The target is ApaG from Bacteroidota, annotated as a Co2+/Mg2+ efflux protein. Its binding site spans a set of beta strands and the loops beside them.

Target sequence: MQALTTHGIRIGVESDFRPGQSFPHRSQYLHVYTIHIKNYNEYPVQLISRHWDITEGDGSKKVVDGPGVVGEQPLIEPEGFHSYSSFCVLAFPLGRMSGYYTMIRLDTGEAFNVDIPAFNLVVPDLLN

Starting design, an 88-residue minibinder: MKIKELSENNEELRKIIVENAKKNLEPYPPSDSNGKPVQVGSFEFEFDGEKYTANVLLQYDEEKGYSTIQAAIIDEEGEQKELEFQIP

Modelled complex:
């Protein structure tokens, strides 16, 4: 598991390749990832938006920007925790994701970015 | 082109995605892992004269009492659009 702490917010990432929902002959490689968020601050925060940088095995890049995560903008209390799962469909058997969340501290309204640790999306051994 | 016109607010599209997801979802991780109820699936569908593949992930939100489907829609040219739907 990769993890980073930014502004008192810890982001942990786990990912798995899904052979049963992948179609190598169509260049579709599905990876499920789970994000773990811990708020170590004394103030509550709210996740407002996400930004992802996705690099495919051929070096091509895609950006994903959107509000919240999985249809919600979770409020995370001091010492609170939030986790969610999502997925990424790559065209190549190797890729990389990194990015950040934009959050606000609810006591002041101040916005800040929280880094998401970069992680590789790898098909384990060559799949036929 | 047409893939960019797909919208989470289109009721016909929502019905197609939800109906096909119900037929094609499998546990992730397998149900014997005692994990949270996350299911993953894929299927082909047609909408507005175009063919697509959908890759879907369903999660149940115990606090809200409903499930959310995340869908990656891919057209025949490989262009991808992500949509999210709620299921009671």
């Amino acid at each position: 598991m990769q993890a980073l702490t930014t502004h008192g917010i810890r982001i942990g990432v786990e990912s798995d390749f899904r052979p049963g929902q992948s179609f190598p002959h169509r260049s579709q490689y599905l990876h499920v990832y789970t994000i773990h968020i811990k708020n170590y601050n004394e103030y509550p925060v709210q996740l407002i938006s996400r930004h992802w940088d996705i690099t495919e095995g051929d070096g091509s890049k895609k950006v994903v920007d959107g509000p919240g995560v999985v249809g919600e903008q979770p409020l995370i209390e001091p010492e609170g925790f939030h986790s969610y799962s999502s997925f990424c469909v790559l065209a190549f058997p190797l890729g990389r994701m990194s990015g950040y969340y934009t959050m606000i501290r609810l006591d002041t309204g101040e916005a800040f970015n929280v880094d998401i640790p970069a992680f590789n999306l790898v098909v384990p051994d060559l799949l036929n | 082109m047409k893939i960019k016109e797909l919208s989470e607010n289109n009721e016909e599209l929502r019905k197609i995605i939800v109906e096909n997801a119900k037929k094609n979802l499998e546990p992730y991780p397998p149900s014997d892992s005692n994990g949270k109820p996350v299911q993953v699936g894929s299927f082909e569908f047609e909408f507005d004269g175009e063919k697509y593949t959908a890759n879907v992930l369903l999660q149940y939100d115990e606090e809200k009492g409903y499930s959310t489907i995340q869908a990656a829609i891919i057209d025949e040219e490989g262009e991808q659009k992500e949509l999210e739907f709620q299921i009671p």

The binder lays its own strands across the target's hydrophobic L30, V32, F87 and V89, with target loops presenting F23, R26, Q28 and V70. All structures and binding outcomes here are computed predictions, not assay measurements.

## Positions 68 and 80

Would T to N at position 68, with Q to P at position 80, be worth keeping?

Prediction: No, binding declines. Binder T68 originally rests on target V70, and Q80 grazes target K62 and V89. The variant cannot be placed reliably; proline, lacking a backbone NH, may disrupt its strand.

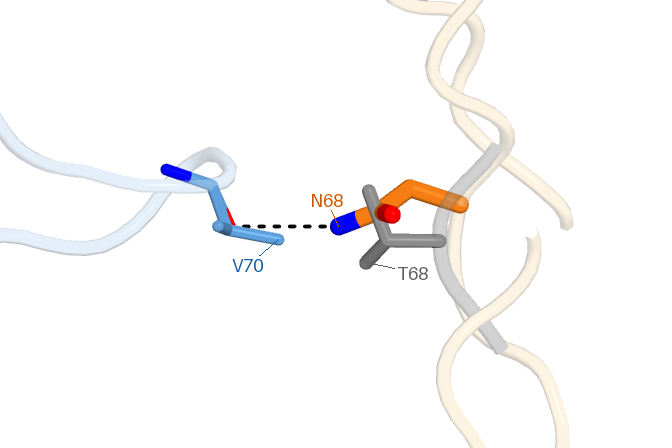
T to N at position 68 near target V70, with the old side chain gray, the new orange and target residues blue. Here and below, any dashes link polar atoms that lie close in one sampled model; the description keeps to bonds found in a majority of the models.

## Positions 59 and 84

What's the verdict on Q to H at position 59 and E to L at position 84?

Prediction: Favourable; binding improves, and both stay. H59 trades a hydrogen bond to target S85's backbone for packing against target V70. L84 also meets that valine, giving up glutamate's bond to target G71. Less polar company may suit the valine, though binder E82 also gains a salt bridge to target R50.

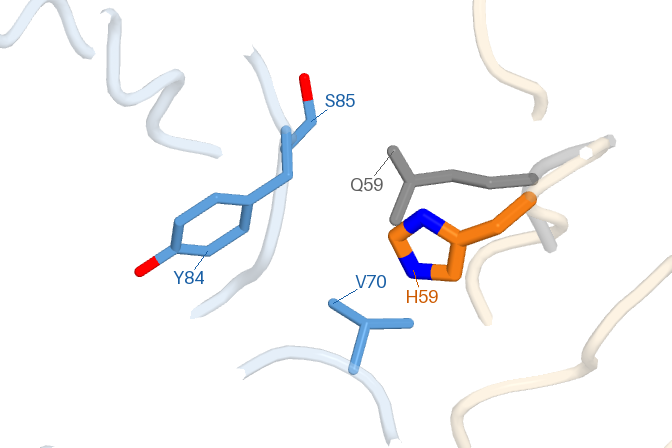
Q to H at position 59, with target V70, Y84 and S85.

## Positions 44 and 61

Do E to D at position 44 and D to N at position 61 make a weaker or stronger partner?

Prediction: Stronger, it appears, so both carry forward. The shorter D44 preserves the salt bridge to target R26. N61 removes a negative charge beside target E72, plausibly easing repulsion, although neither substitution is tested alone.

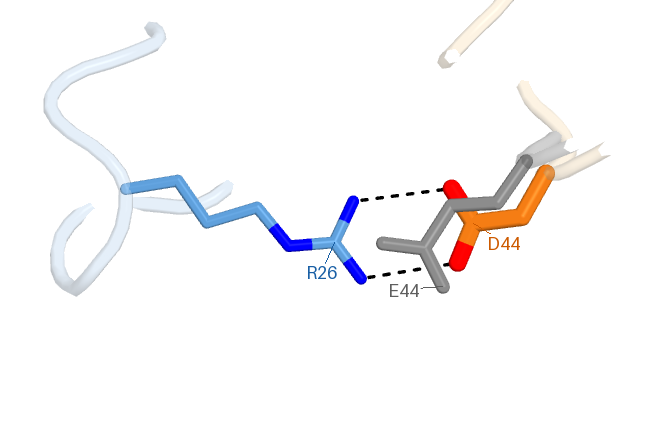
E to D at position 44, with target R26.

## Positions 32 and 53

Any binding penalty from D to Y at position 32 and T to L at position 53?

Prediction: Yes, a penalty, so neither stays. Binder position 32 goes from no steady contact to brushing target T34 and S85. L53 leans on target F23 but lacks the hydroxyl that bonds to target R26, a possible cost.

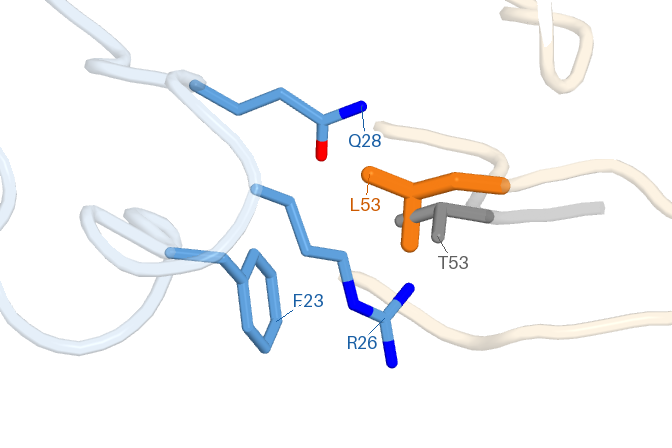
T to L at position 53, with target F23, R26 and Q28.

## Positions 74 and 80

Are I to V at position 74 and Q to N at position 80 likely to harm binding?

Prediction: Yes, severely. In the best design so far, I74 contacts target Q28 and V89, and Q80 hydrogen-bonds to that valine's backbone. Shortening both leaves no trustworthy pose, so contacts cannot assign the blame.

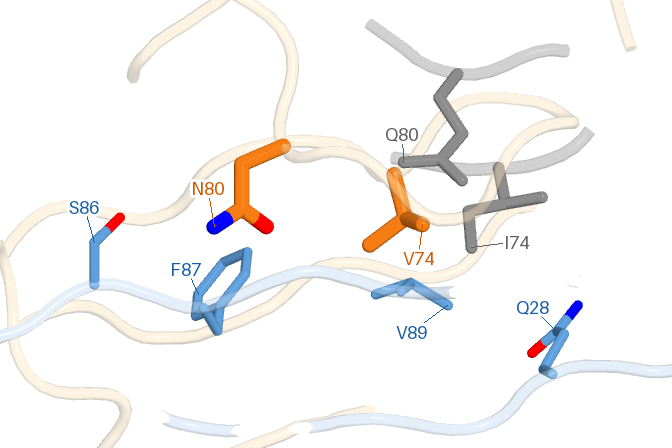
I to V at position 74 and Q to N at position 80, laid onto the earlier pose near target Q28 and V89.

## Positions 55 and 70

Would N to H at position 55 and Q to E at position 70 be worth adopting?

Prediction: Yes, binding improves, and both stay. H55 retains contact with target L30 and V89, adds F23 and F87, and hydrogen-bonds to target Q28 and the Q21 backbone. A polar ring seems suited to this mixed surface. Binder E70, like glutamine, bonds to target S86 and rests against F87.

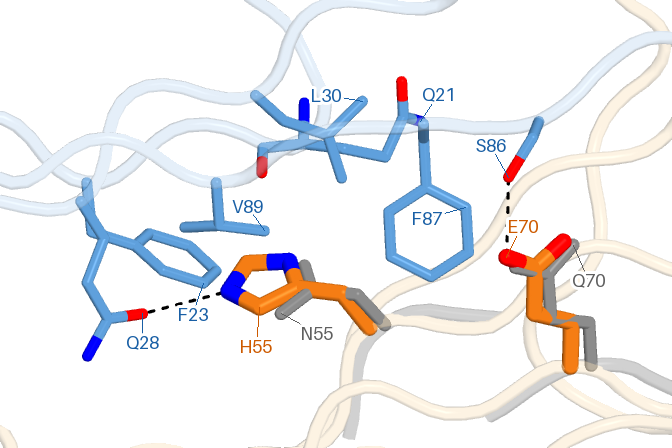
N to H at position 55 and Q to E at position 70, with target Q21, F23, Q28, S86 and F87.

## Positions 41 and 71

What's the verdict on G to Y at position 41 and A to I at position 71?

Prediction: Neutral; binding is about the same, and neither stays. Before and after, these positions only skim target Q21 and F87, respectively, suggesting the extra bulk finds little to grip.

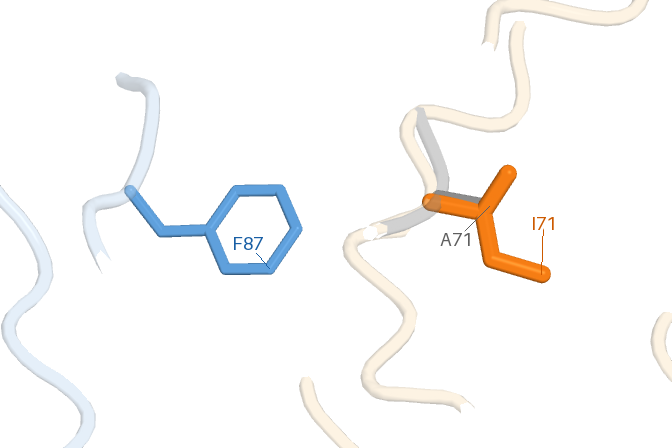
A to I at position 71, with target F87.

## Positions 53 and 57

Is the variant with T to L at position 53 and L to F at position 57 a weaker or stronger partner?

Prediction: Much weaker, it appears. L53 again forfeits the hydrogen bond to target R26. F57 adds target V32 and S85 to its contacts, but binder V38, V40 and S42 lose packing, perhaps displaced by the ring.

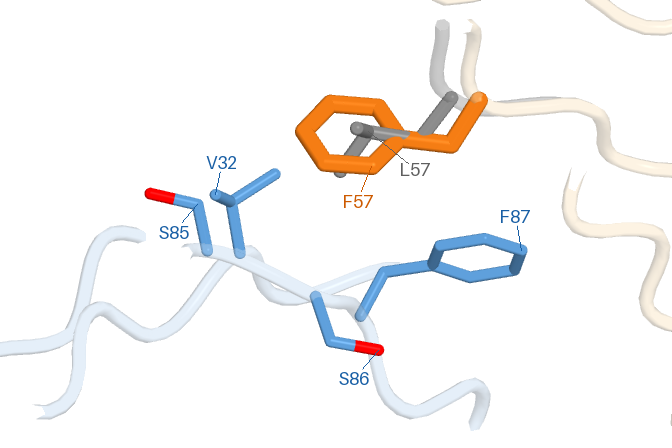
L to F at position 57, with target V32, S85, S86 and F87.

## Positions 59 and 70

Any penalty from reverting H to Q at position 59 and E to Q at position 70?

Prediction: None, and no bonus either, so the design stands. Q59 lets go of target V70, while binder Q70 picks it up, keeps the bond to target S86 and adds one to S85's backbone. These shifts may cancel.

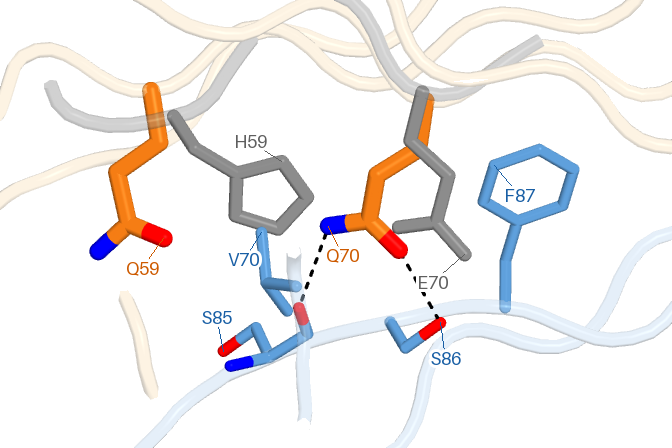
H to Q at position 59 and E to Q at position 70, with target V70, S85 and S86.

## Positions 71 and 74

Are A to I at position 71 and I to W at position 74 likely to be harmful?

Prediction: Yes, very harmful, with no dependable pose. Binder I71 is tolerated in an earlier variant, so suspicion falls on tryptophan, perhaps too large for isoleucine's place against target Q28 and V89.

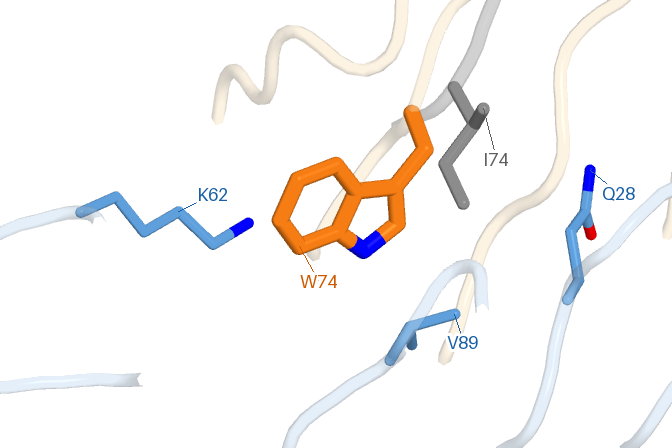
I to W at position 74, laid onto the earlier pose near target Q28, K62 and V89.

## Positions 59 and 80

Would H to E at position 59 and Q to K at position 80 be worth keeping?

Prediction: Not especially; binding barely changes, and neither stays. E59 loses histidine's contact with target V70. K80 maintains the hydrogen bond to target V89's backbone, suggesting another long donor can serve.

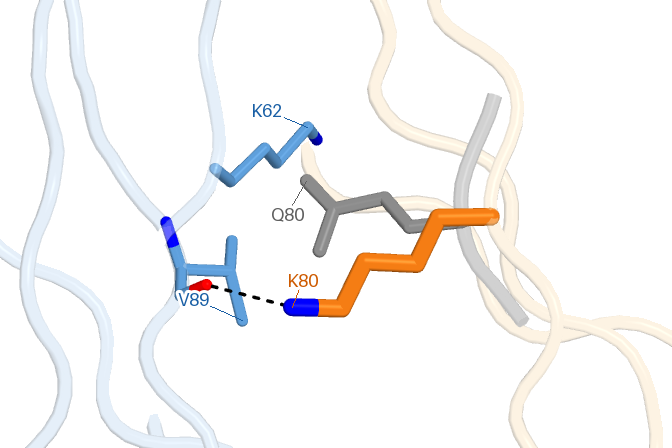
Q to K at position 80, with target K62 and V89.

## Positions 72 and 74

What's the verdict on A to H at position 72 and I to G at position 74?

Prediction: Unfavourable, with weaker binding. Binder H72 still meets target F87, but glycine has no side chain to cover target Q28 and V89. Binder Q80 also loses its hydrogen bond, so this patch probably loosens.

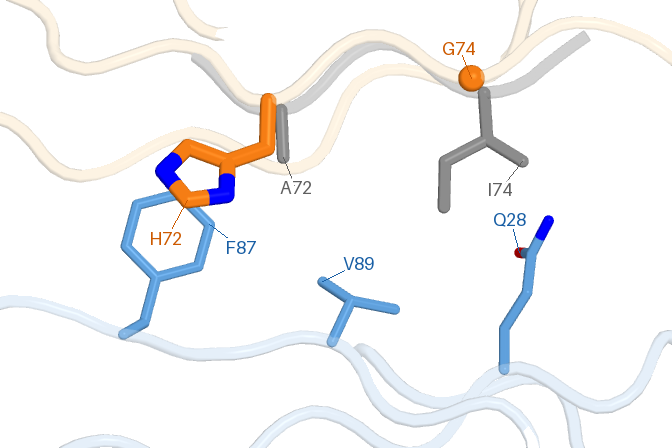
A to H at position 72 and I to G at position 74, with target Q28, F87 and V89.

## Positions 72 and 84

Do A to V at position 72 and L to G at position 84 make a weaker or stronger partner?

Prediction: Apparently neither, and the design stands. Binder V72 keeps alanine's contact with target F87. G84 abandons target V70, hinting that leucine's packing there is dispensable.

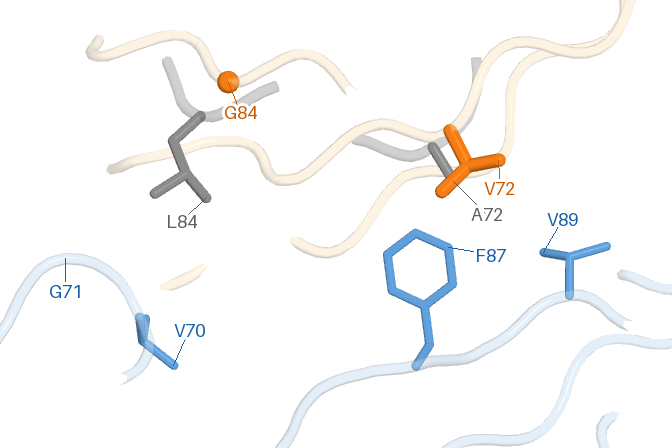
A to V at position 72 and L to G at position 84, with target V70 and F87.

## Positions 26 and 40

Any binding penalty from E to R at position 26 and V to N at position 40?

Prediction: None, but no bonus, so neither stays. Binder position 26 loses its hydrogen bond to target Q21. N40 swaps packing against target Q21 and L30 for a bond to R18. New bonds from binder S42 to target Q21 may compensate.

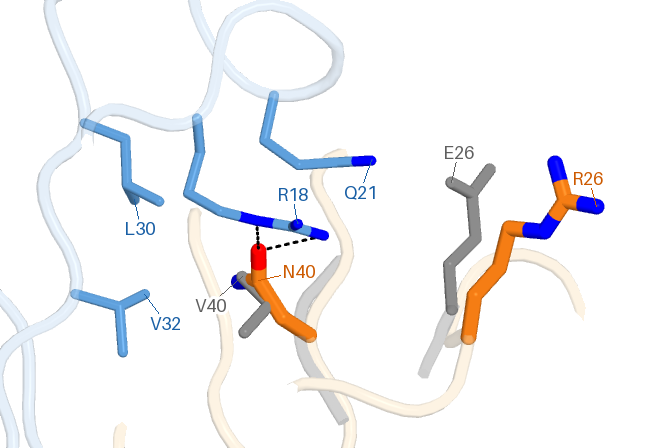
E to R at position 26 and V to N at position 40, with target R18, Q21 and L30.

## Positions 53 and 74

Are T to S at position 53 and I to V at position 74 likely to harm binding?

Prediction: No, likely beneficial; both carry forward. S53 keeps target F23 and R26 engaged, and its hydroxyl now also bonds to Q28. V74 holds target Q28 but releases V89, while binder N34 gains a bond to target S83. Valine's acceptability here suggests that binder N80 drives the earlier setback, though the surrounding sequence differs.

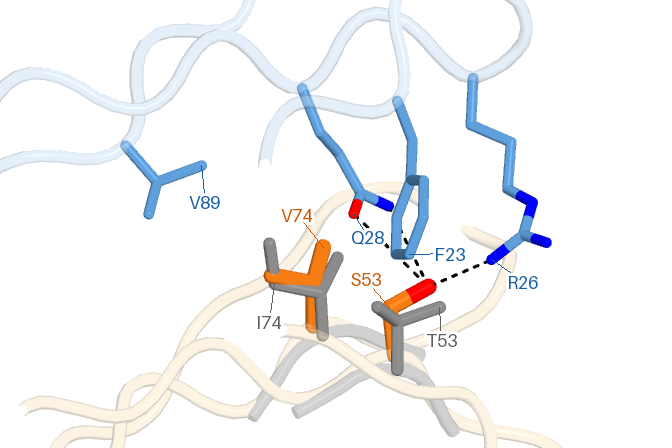
T to S at position 53 and I to V at position 74, with target F23, R26, Q28 and V89.

## Positions 41 and 70

Would G to Y at position 41 and E to F at position 70 be worth adopting?

Prediction: No, binding declines sharply. Y41, tolerated earlier, still only grazes target Q21. Binder F70 keeps contact with target F87 but cannot hydrogen-bond to S86, the likelier problem.

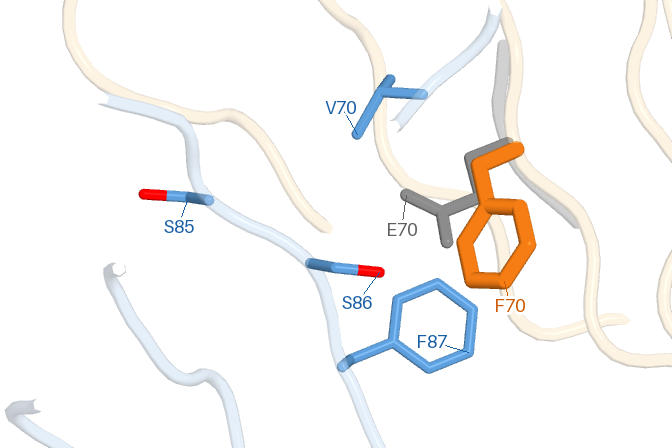
E to F at position 70, with target S86 and F87.

## Positions 70 and 74

What's the verdict on E to G at position 70 and V to L at position 74?

Prediction: Unfavourable, with far weaker binding. L74 meets target Q28 as valine does. Binder G70 loses the bond to target S86 and most contact with F87; glycine's flexibility may also unsettle the strand.

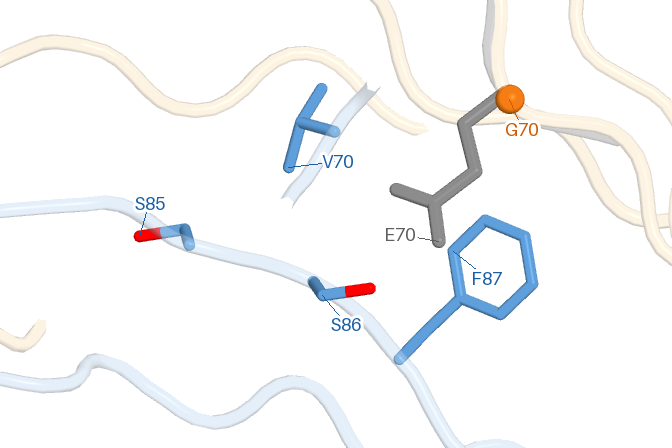
E to G at position 70, with target S86 and F87.

## Positions 66 and 72

Do Y to F at position 66 and A to P at position 72 make a weaker or stronger partner?

Prediction: Far weaker, it appears. F66 loses only a faint contact with target E72, and binder P72 touches target V89 as well as F87. Proline may distort the strand, consistent with binder V40 and L57 losing some packing.

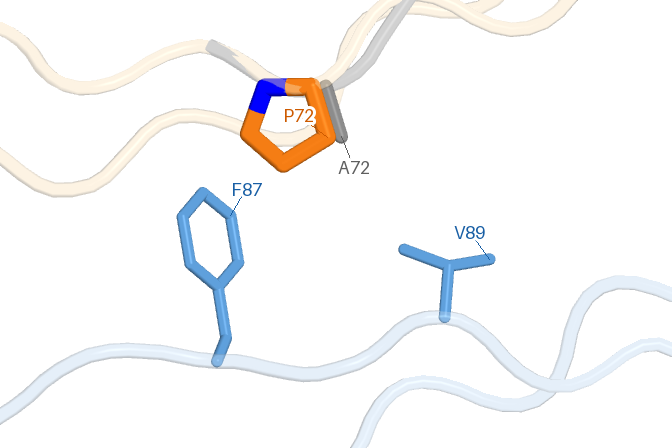
A to P at position 72, with target F87 and V89.

## What ApaG wants from a binder

The best design combines the substitutions to D44, S53, H55, H59, N61, E70, V74 and L84. It is predicted to bind far better than the start, with a confidently modelled interface.

Final sequence: MKIKELSENNEELRKIIVENAKKNLEPYPPSDSNGKPVQVGSFDFEFDGEKYSAHVLLHYNEEKGYSTIEAAIVDEEGEQKELLFQIP

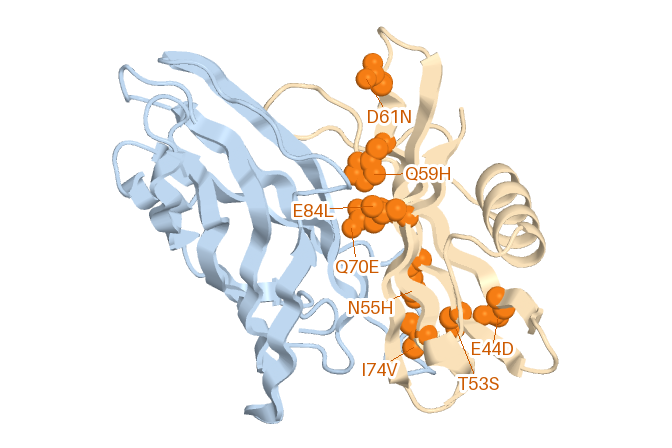
The final complex, with the target pale blue, the binder pale orange and side chains that differ from the start as orange spheres.

The predictions favour polar groups around the target's F23, R26 and Q28 loop: an acid at binder position 44, a small hydroxyl at 53 and histidine at 55. Along target S85 to V89, they favour leucine at binder position 57, glutamate or glutamine at 70, alanine or valine at 72, and a long hydrogen-bond donor at 80. Valine or isoleucine suits position 74, and a neutral residue at 61 seems preferable beside target E72. Binder positions 59 and 84 look more forgiving.

The predictions discourage proline in the binder's strands, leucine at 53, phenylalanine or glycine at 70, tryptophan or glycine at 74, and possibly extra bulk at 57. Because the substitutions come in pairs, each of these preferences remains an inference.